The target is a MerR family transcriptional regulator from Staphylococcus.

Target sequence: MKKYSIQEVSEMKHISKSKLRYYEKHGLLMNIERNANNQRVYSETDIEIISLIQCLSLLNMPLKKIKYYVEQLNENKAQISDVLEAHLKVLKAEKDIIEMRIDVIEERLHRAKKTI

Starting nanobody, numbered sequentially along the chain: EVQLVESGGGLVQPGGSLTLSCAASGFKFVFADMAWYRQAPGKKRELVAGIDFLGSTIYMDSVKGRFTISRDNAKNSVYLQMNSLRAEDTAVYYCARVPSVSLRGGEVYHWGQGTLVTVSS

All structures and binding changes described here are computed, and none has been confirmed by measurement.

Step 1 makes the swap Arg97Thr in the binder's CDR3, which is expected to weaken the complex. Arg97 forms a salt bridge with target Glu48 and a hydrogen bond with target Thr45. The variant cannot be placed reliably on the target, but a short, neutral threonine presumably lacks the reach and charge to replace these links.

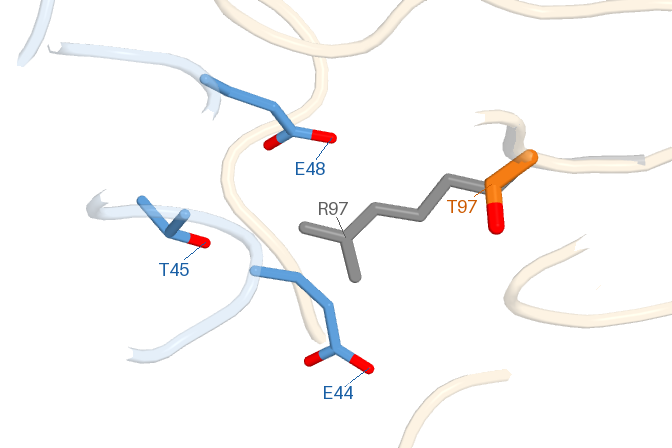
Arg97Thr overlaid on the earlier pose, with the old side chain gray, the new one orange, and target Glu44, Thr45 and Glu48 blue. The close-ups each come from a single predicted structure, whose polar contacts are dashed; the text counts only contacts that most of the models share.

Step 2 tests Phe31Leu in CDR1. Predicted affinity worsens sharply. Phe31 rests against target Ile49, Leu52, Leu73 and Asn74, a mostly hydrophobic helical patch. Leucine gives no dependable model of the complex, which suggests that hydrophobicity without the broad, flat ring is insufficient.

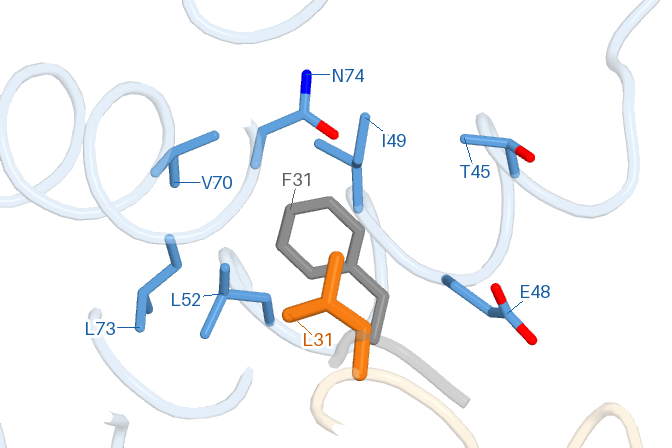
Phe31Leu among target Ile49, Leu52, Leu73 and Asn74.

Step 3 is Pro99Asp in CDR3. In silico, affinity falls far below that of the running best. Pro99 has no lasting contact with the target and the variant's placement is uncertain, so contacts do not explain the loss.

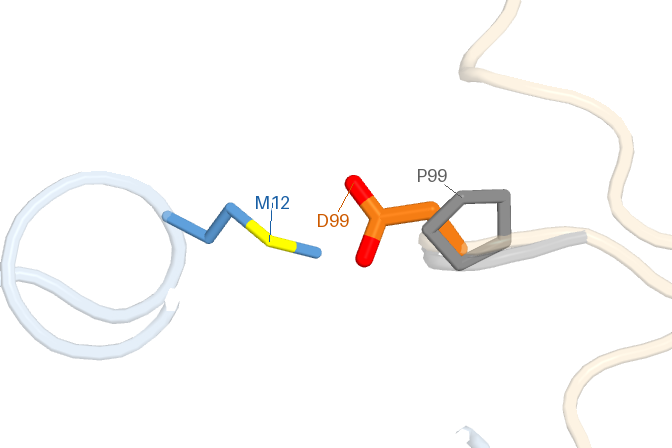
Pro99Asp overlaid on the earlier pose, near target Met12.

In step 4, Phe31Gly is expected to weaken the complex greatly. Glycine removes the whole side chain that covers target Ile49, Leu52 and Leu73, and no trustworthy binding arrangement emerges. It probably leaves a cavity and may also loosen CDR1.

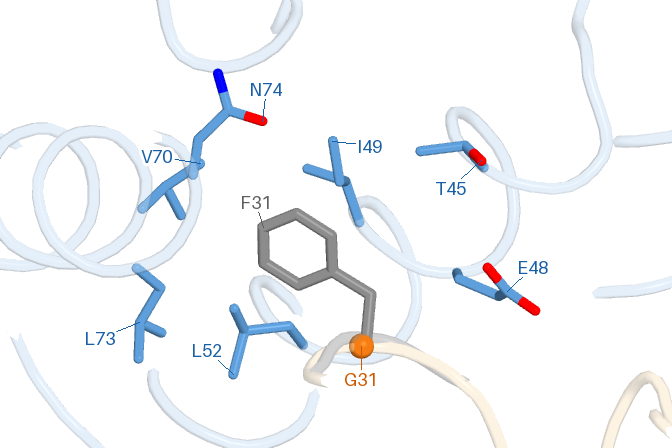
Phe31Gly overlaid on the earlier pose, with target Ile49, Leu52, Leu73 and Asn74.

Step 5 introduces Ala32His in CDR1. Computed affinity drops steeply. Ala32 only grazes target Glu48, and the histidine's contacts cannot be assigned. A plausible reading is that a methyl group fits here while an imidazole ring crowds its surroundings.

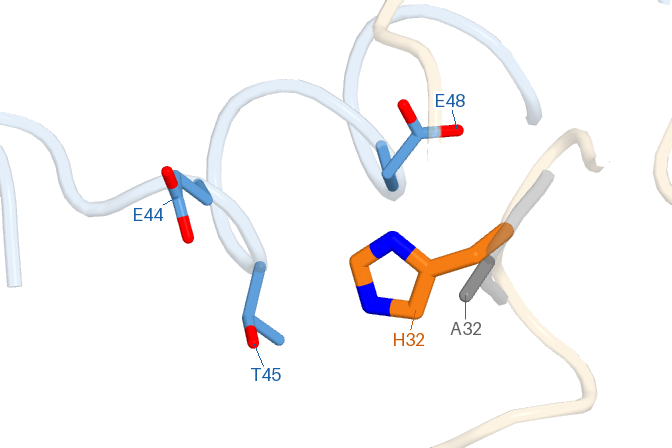
Ala32His beside target Glu44, Thr45 and Glu48.

Step 6 combines Phe31Tyr/Leu54Val, in CDR1 and CDR2. Modelled affinity declines greatly relative to the running best, and the bound geometry is uncertain. Tyrosine would bring a hydroxyl to the nonpolar patch around target Leu52, while valine shortens a side chain that touches target Cys55, Ile80 and Leu84. This step alone cannot separate the effects.

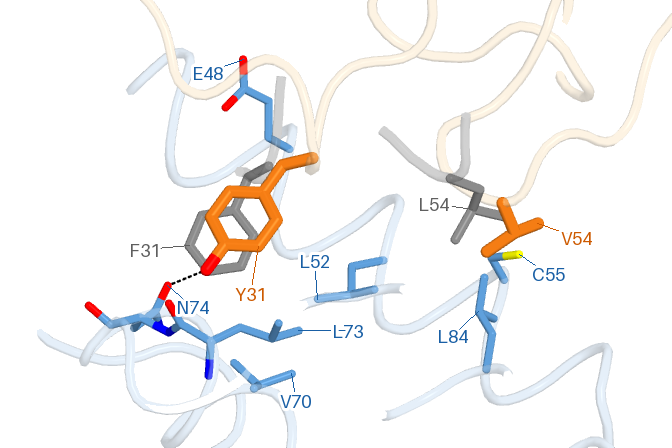
Phe31Tyr/Leu54Val with target Leu52, Cys55, Leu73 and Leu84.

In step 7, His110Thr in CDR3 is expected to weaken the complex severely. His110 only brushes target Glu44, and the variant has no reliable placement. So light a contact does not account for a loss this large.

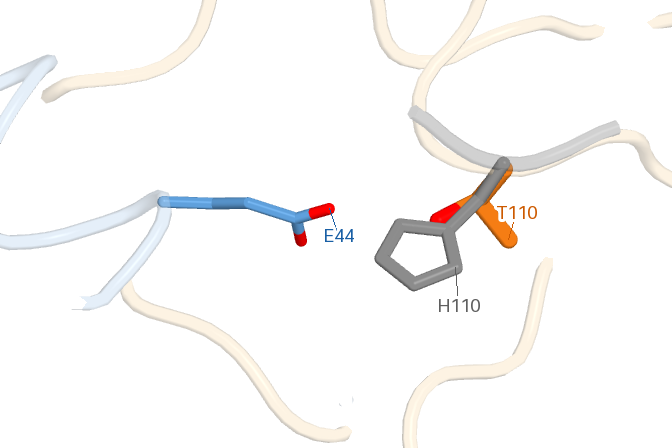
His110Thr next to target Glu44.

Step 8 takes Leu54Val alone. Predicted affinity worsens. The variant's contacts are uncertain, but the shorter, branched valine probably cannot reach target Cys55, Ile80 and Leu84 as leucine does. The loss is smaller than in step 6, implying that the tyrosine there carries a cost of its own.

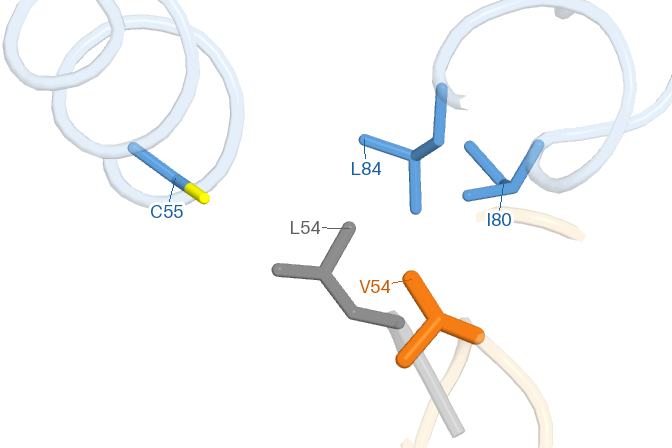
Leu54Val with target Cys55, Ile80 and Leu84.

Step 9 is Phe31His. In silico, affinity lies far below that of the running best, still the starting design. Histidine keeps a flat ring but yields no convincing complex. Together with leucine, glycine and tyrosine, it suggests that target Ile49, Leu52 and Leu73 prefer a partner that is at once large, aromatic and nonpolar.

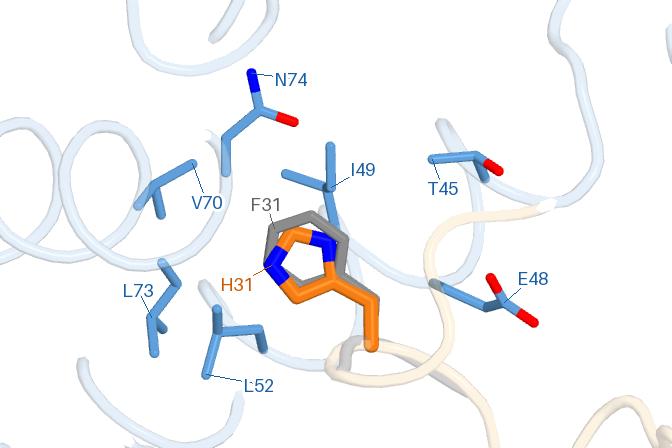
Phe31His overlaid on the earlier pose, among target Ile49, Leu52, Leu73 and Asn74.

In step 10, Tyr109Trp in CDR3 is expected to strengthen the complex. Tyrosine lies against target Tyr4 and Glu44. Tryptophan keeps both contacts, extends to target Ile47 and Glu48, and forms a hydrogen bond with Tyr4. The larger indole probably helps by covering more surface while offering a polar NH group.

Elsewhere, binder Glu107 gains a hydrogen bond to target Tyr4, and binder Phe31 and His110 settle against target Glu48 and Glu44, respectively. Binder Arg97 loses its hydrogen bond to target Thr45. This variant becomes the running best.

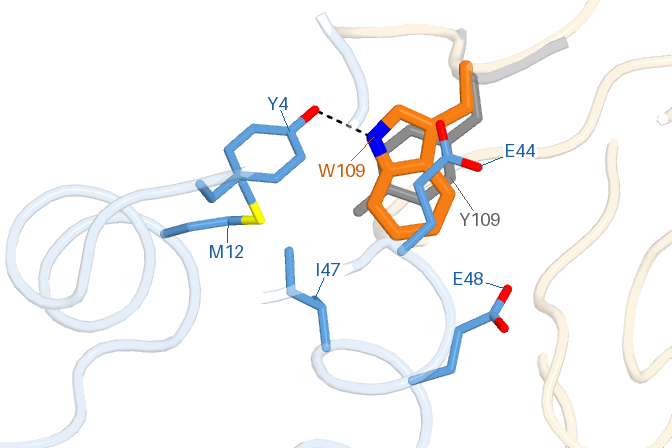
Tyr109Trp with target Tyr4, Glu44, Ile47 and Glu48.

Step 11 tests Pro99Thr. Computed affinity is roughly maintained. Neither residue engages the target consistently, which fits the result, although the hydrogen bond from binder Glu107 to target Tyr4 disappears. The swap is not kept.

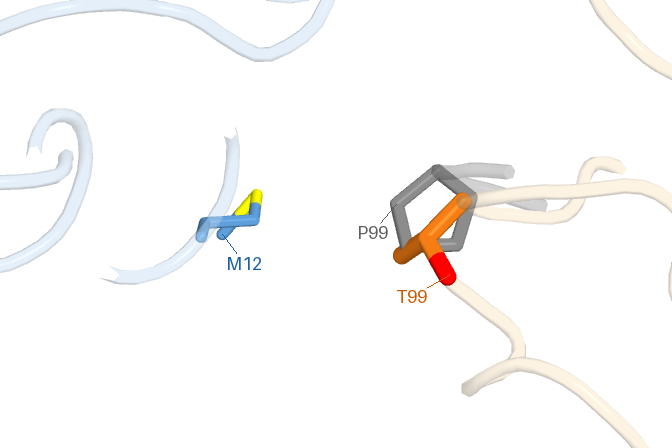
Pro99Thr near target Met12.

Step 12 is Pro99Glu. In silico, affinity improves over the running best. Where proline has no regular partner, glutamate leans on target Met12 and forms a salt bridge with target Lys13. Its extra methylene may provide reach that aspartate lacks, though step 3 also differs in having Tyr109 in the binder. Glu99 joins Trp109 in the running best.

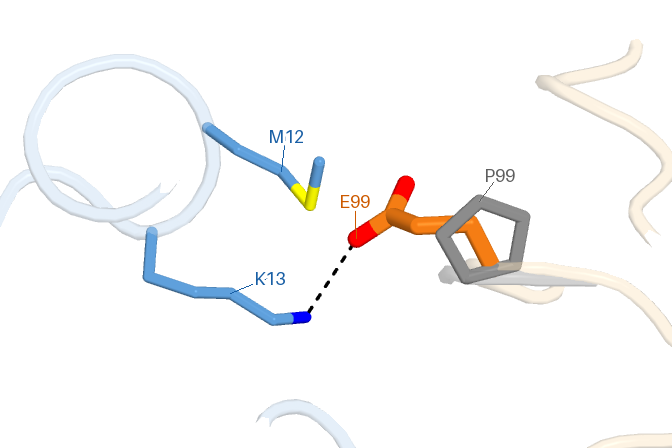
Pro99Glu with target Met12 and Lys13.

In step 13, Phe31Leu/Glu99Val is expected to weaken the complex. Leucine only skims target Glu48, Ile49, Leu52 and Asn74, all of which the phenyl ring presses against, and it loses Leu73. Valine retains target Met12 but cannot pair with Lys13. Binder Glu107 and His110 also lose their links to target Tyr4 and Glu44, while binder Leu54 gains contact with target Ile80. Step 2 makes the leucine a likely contributor, though both swaps may matter. Neither is kept.

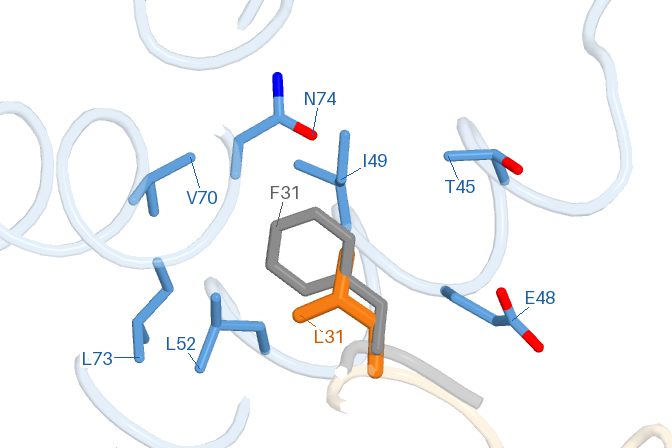
Phe31Leu with target Glu48, Ile49, Leu52, Leu73 and Asn74.

Step 14 pairs Gly26Arg/Glu99Ala, in CDR1 and CDR3. Predicted affinity stays about level. Binder position 26 makes no persistent contact before or after, and alanine gives up target Met12 and Lys13. The contacts leave the result unexplained: either the salt bridge is dispensable or the arginine compensates indirectly. The running best retains Gly26 and Glu99.

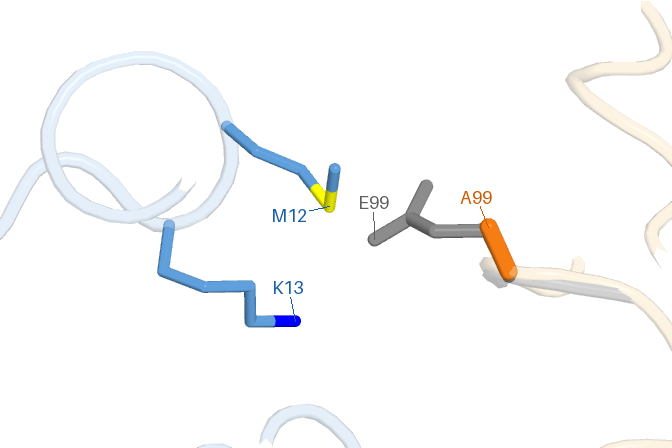
Glu99Ala near target Met12 and Lys13.

Step 15 is Trp109Leu. Modelled affinity declines sharply from the running best, so Trp109 stays. The indole hydrogen-bonds to target Tyr4 and lies across Glu44, Ile47 and Glu48. The variant cannot be positioned with confidence, but leucine has neither a ring nor a polar group, and probably lacks what tyrosine supplies in part and tryptophan more fully.

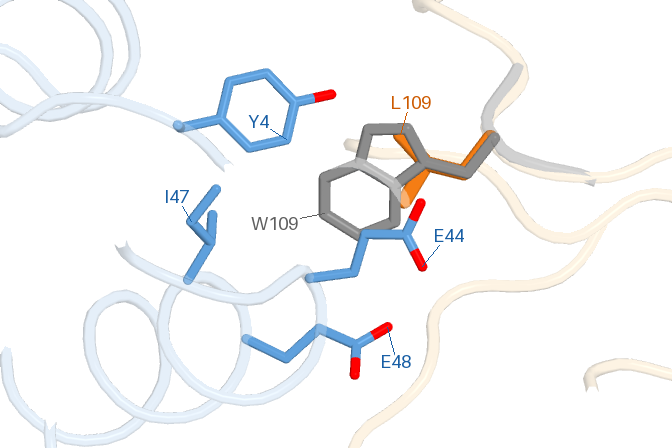
Trp109Leu overlaid on the earlier pose, with target Tyr4, Glu44, Ile47 and Glu48.

In step 16, Val30Tyr in CDR1 is expected to weaken the complex greatly. Valine lightly touches target Leu73 and Ile80, whereas tyrosine gives no credible bound structure. The ring may be too bulky for this space, and the swap is set aside.

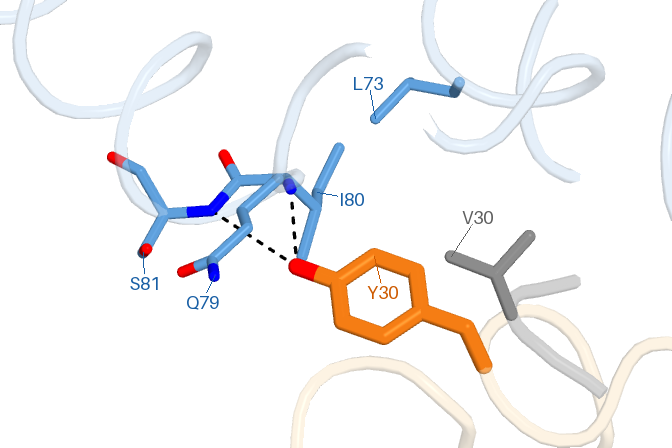
Val30Tyr beside target Leu73, Gln79, Ile80 and Ser81.

Step 17 introduces Asp33Asn/Gly106Thr, in CDR1 and CDR3. Predicted affinity improves, and both swaps are carried forward. Their direct contacts offer no explanation: binder residue 33 just grazes target Glu48 in either form, and residue 106 has no stable partner. Asparagine may ease charge repulsion near Glu48, and threonine may stiffen the loop, but neither swap can be credited alone.

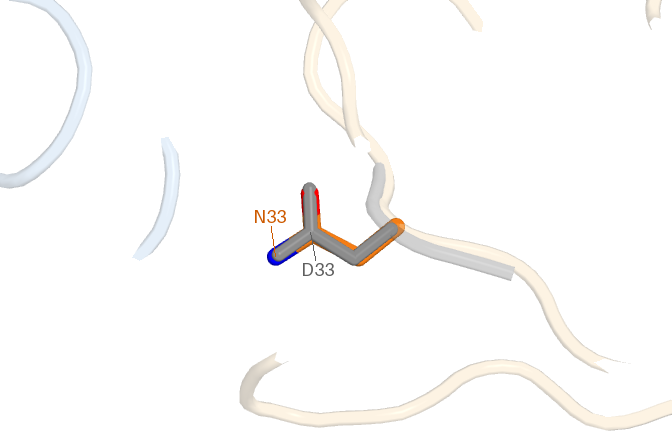
Asp33Asn, with no target residue close enough to be drawn.

The best design overall carries Asp33Asn/Pro99Glu/Gly106Thr/Tyr109Trp. It is predicted to bind far better than the start, and its interface is modelled with moderate confidence.

Its sequence: EVQLVESGGGLVQPGGSLTLSCAASGFKFVFANMAWYRQAPGKKRELVAGIDFLGSTIYMDSVKGRFTISRDNAKNSVYLQMNSLRAEDTAVYYCARVESVSLRGTEVWHWGQGTLVTVSS

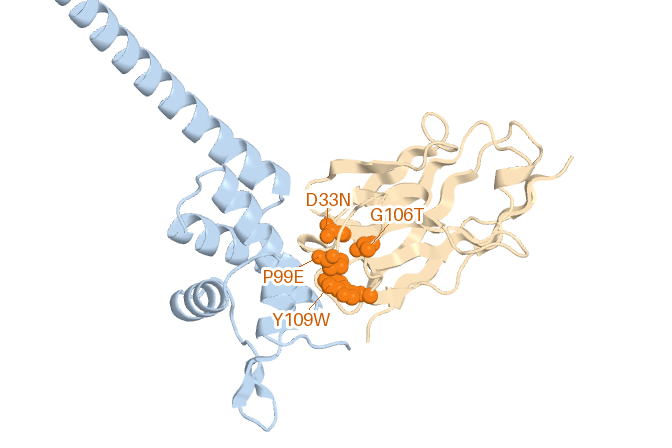
The whole final complex, with the target pale blue, the binder pale orange, and side chains that differ from the start as orange spheres.

Against this target, the predictions favor closely fitted hydrophobic side chains flanked by complementary charges. The binder's nonpolar contacts center on Phe31, facing target Ile49, Leu52 and Leu73, with Leu54 on target Cys55 and the untested Phe53 on target Ser51 and Leu52. At binder position 109 they favor a large aromatic that can hydrogen-bond to target Tyr4, with tryptophan the best of those tried.

Among the binder's charges, Arg97 suits target Glu44 and Glu48, and Glu107 pairs with target Lys2 in the final model. Binder Glu99 suits target Lys13, although that bridge may not be essential. Binder Asn33 and Thr106 are supported only as a pair.

The predictions disfavor smaller or more polar residues at binder position 31, bulky rings at 30 and 32, shorter side chains at 54, 97 and 109, aspartate at 99, and threonine in place of His110.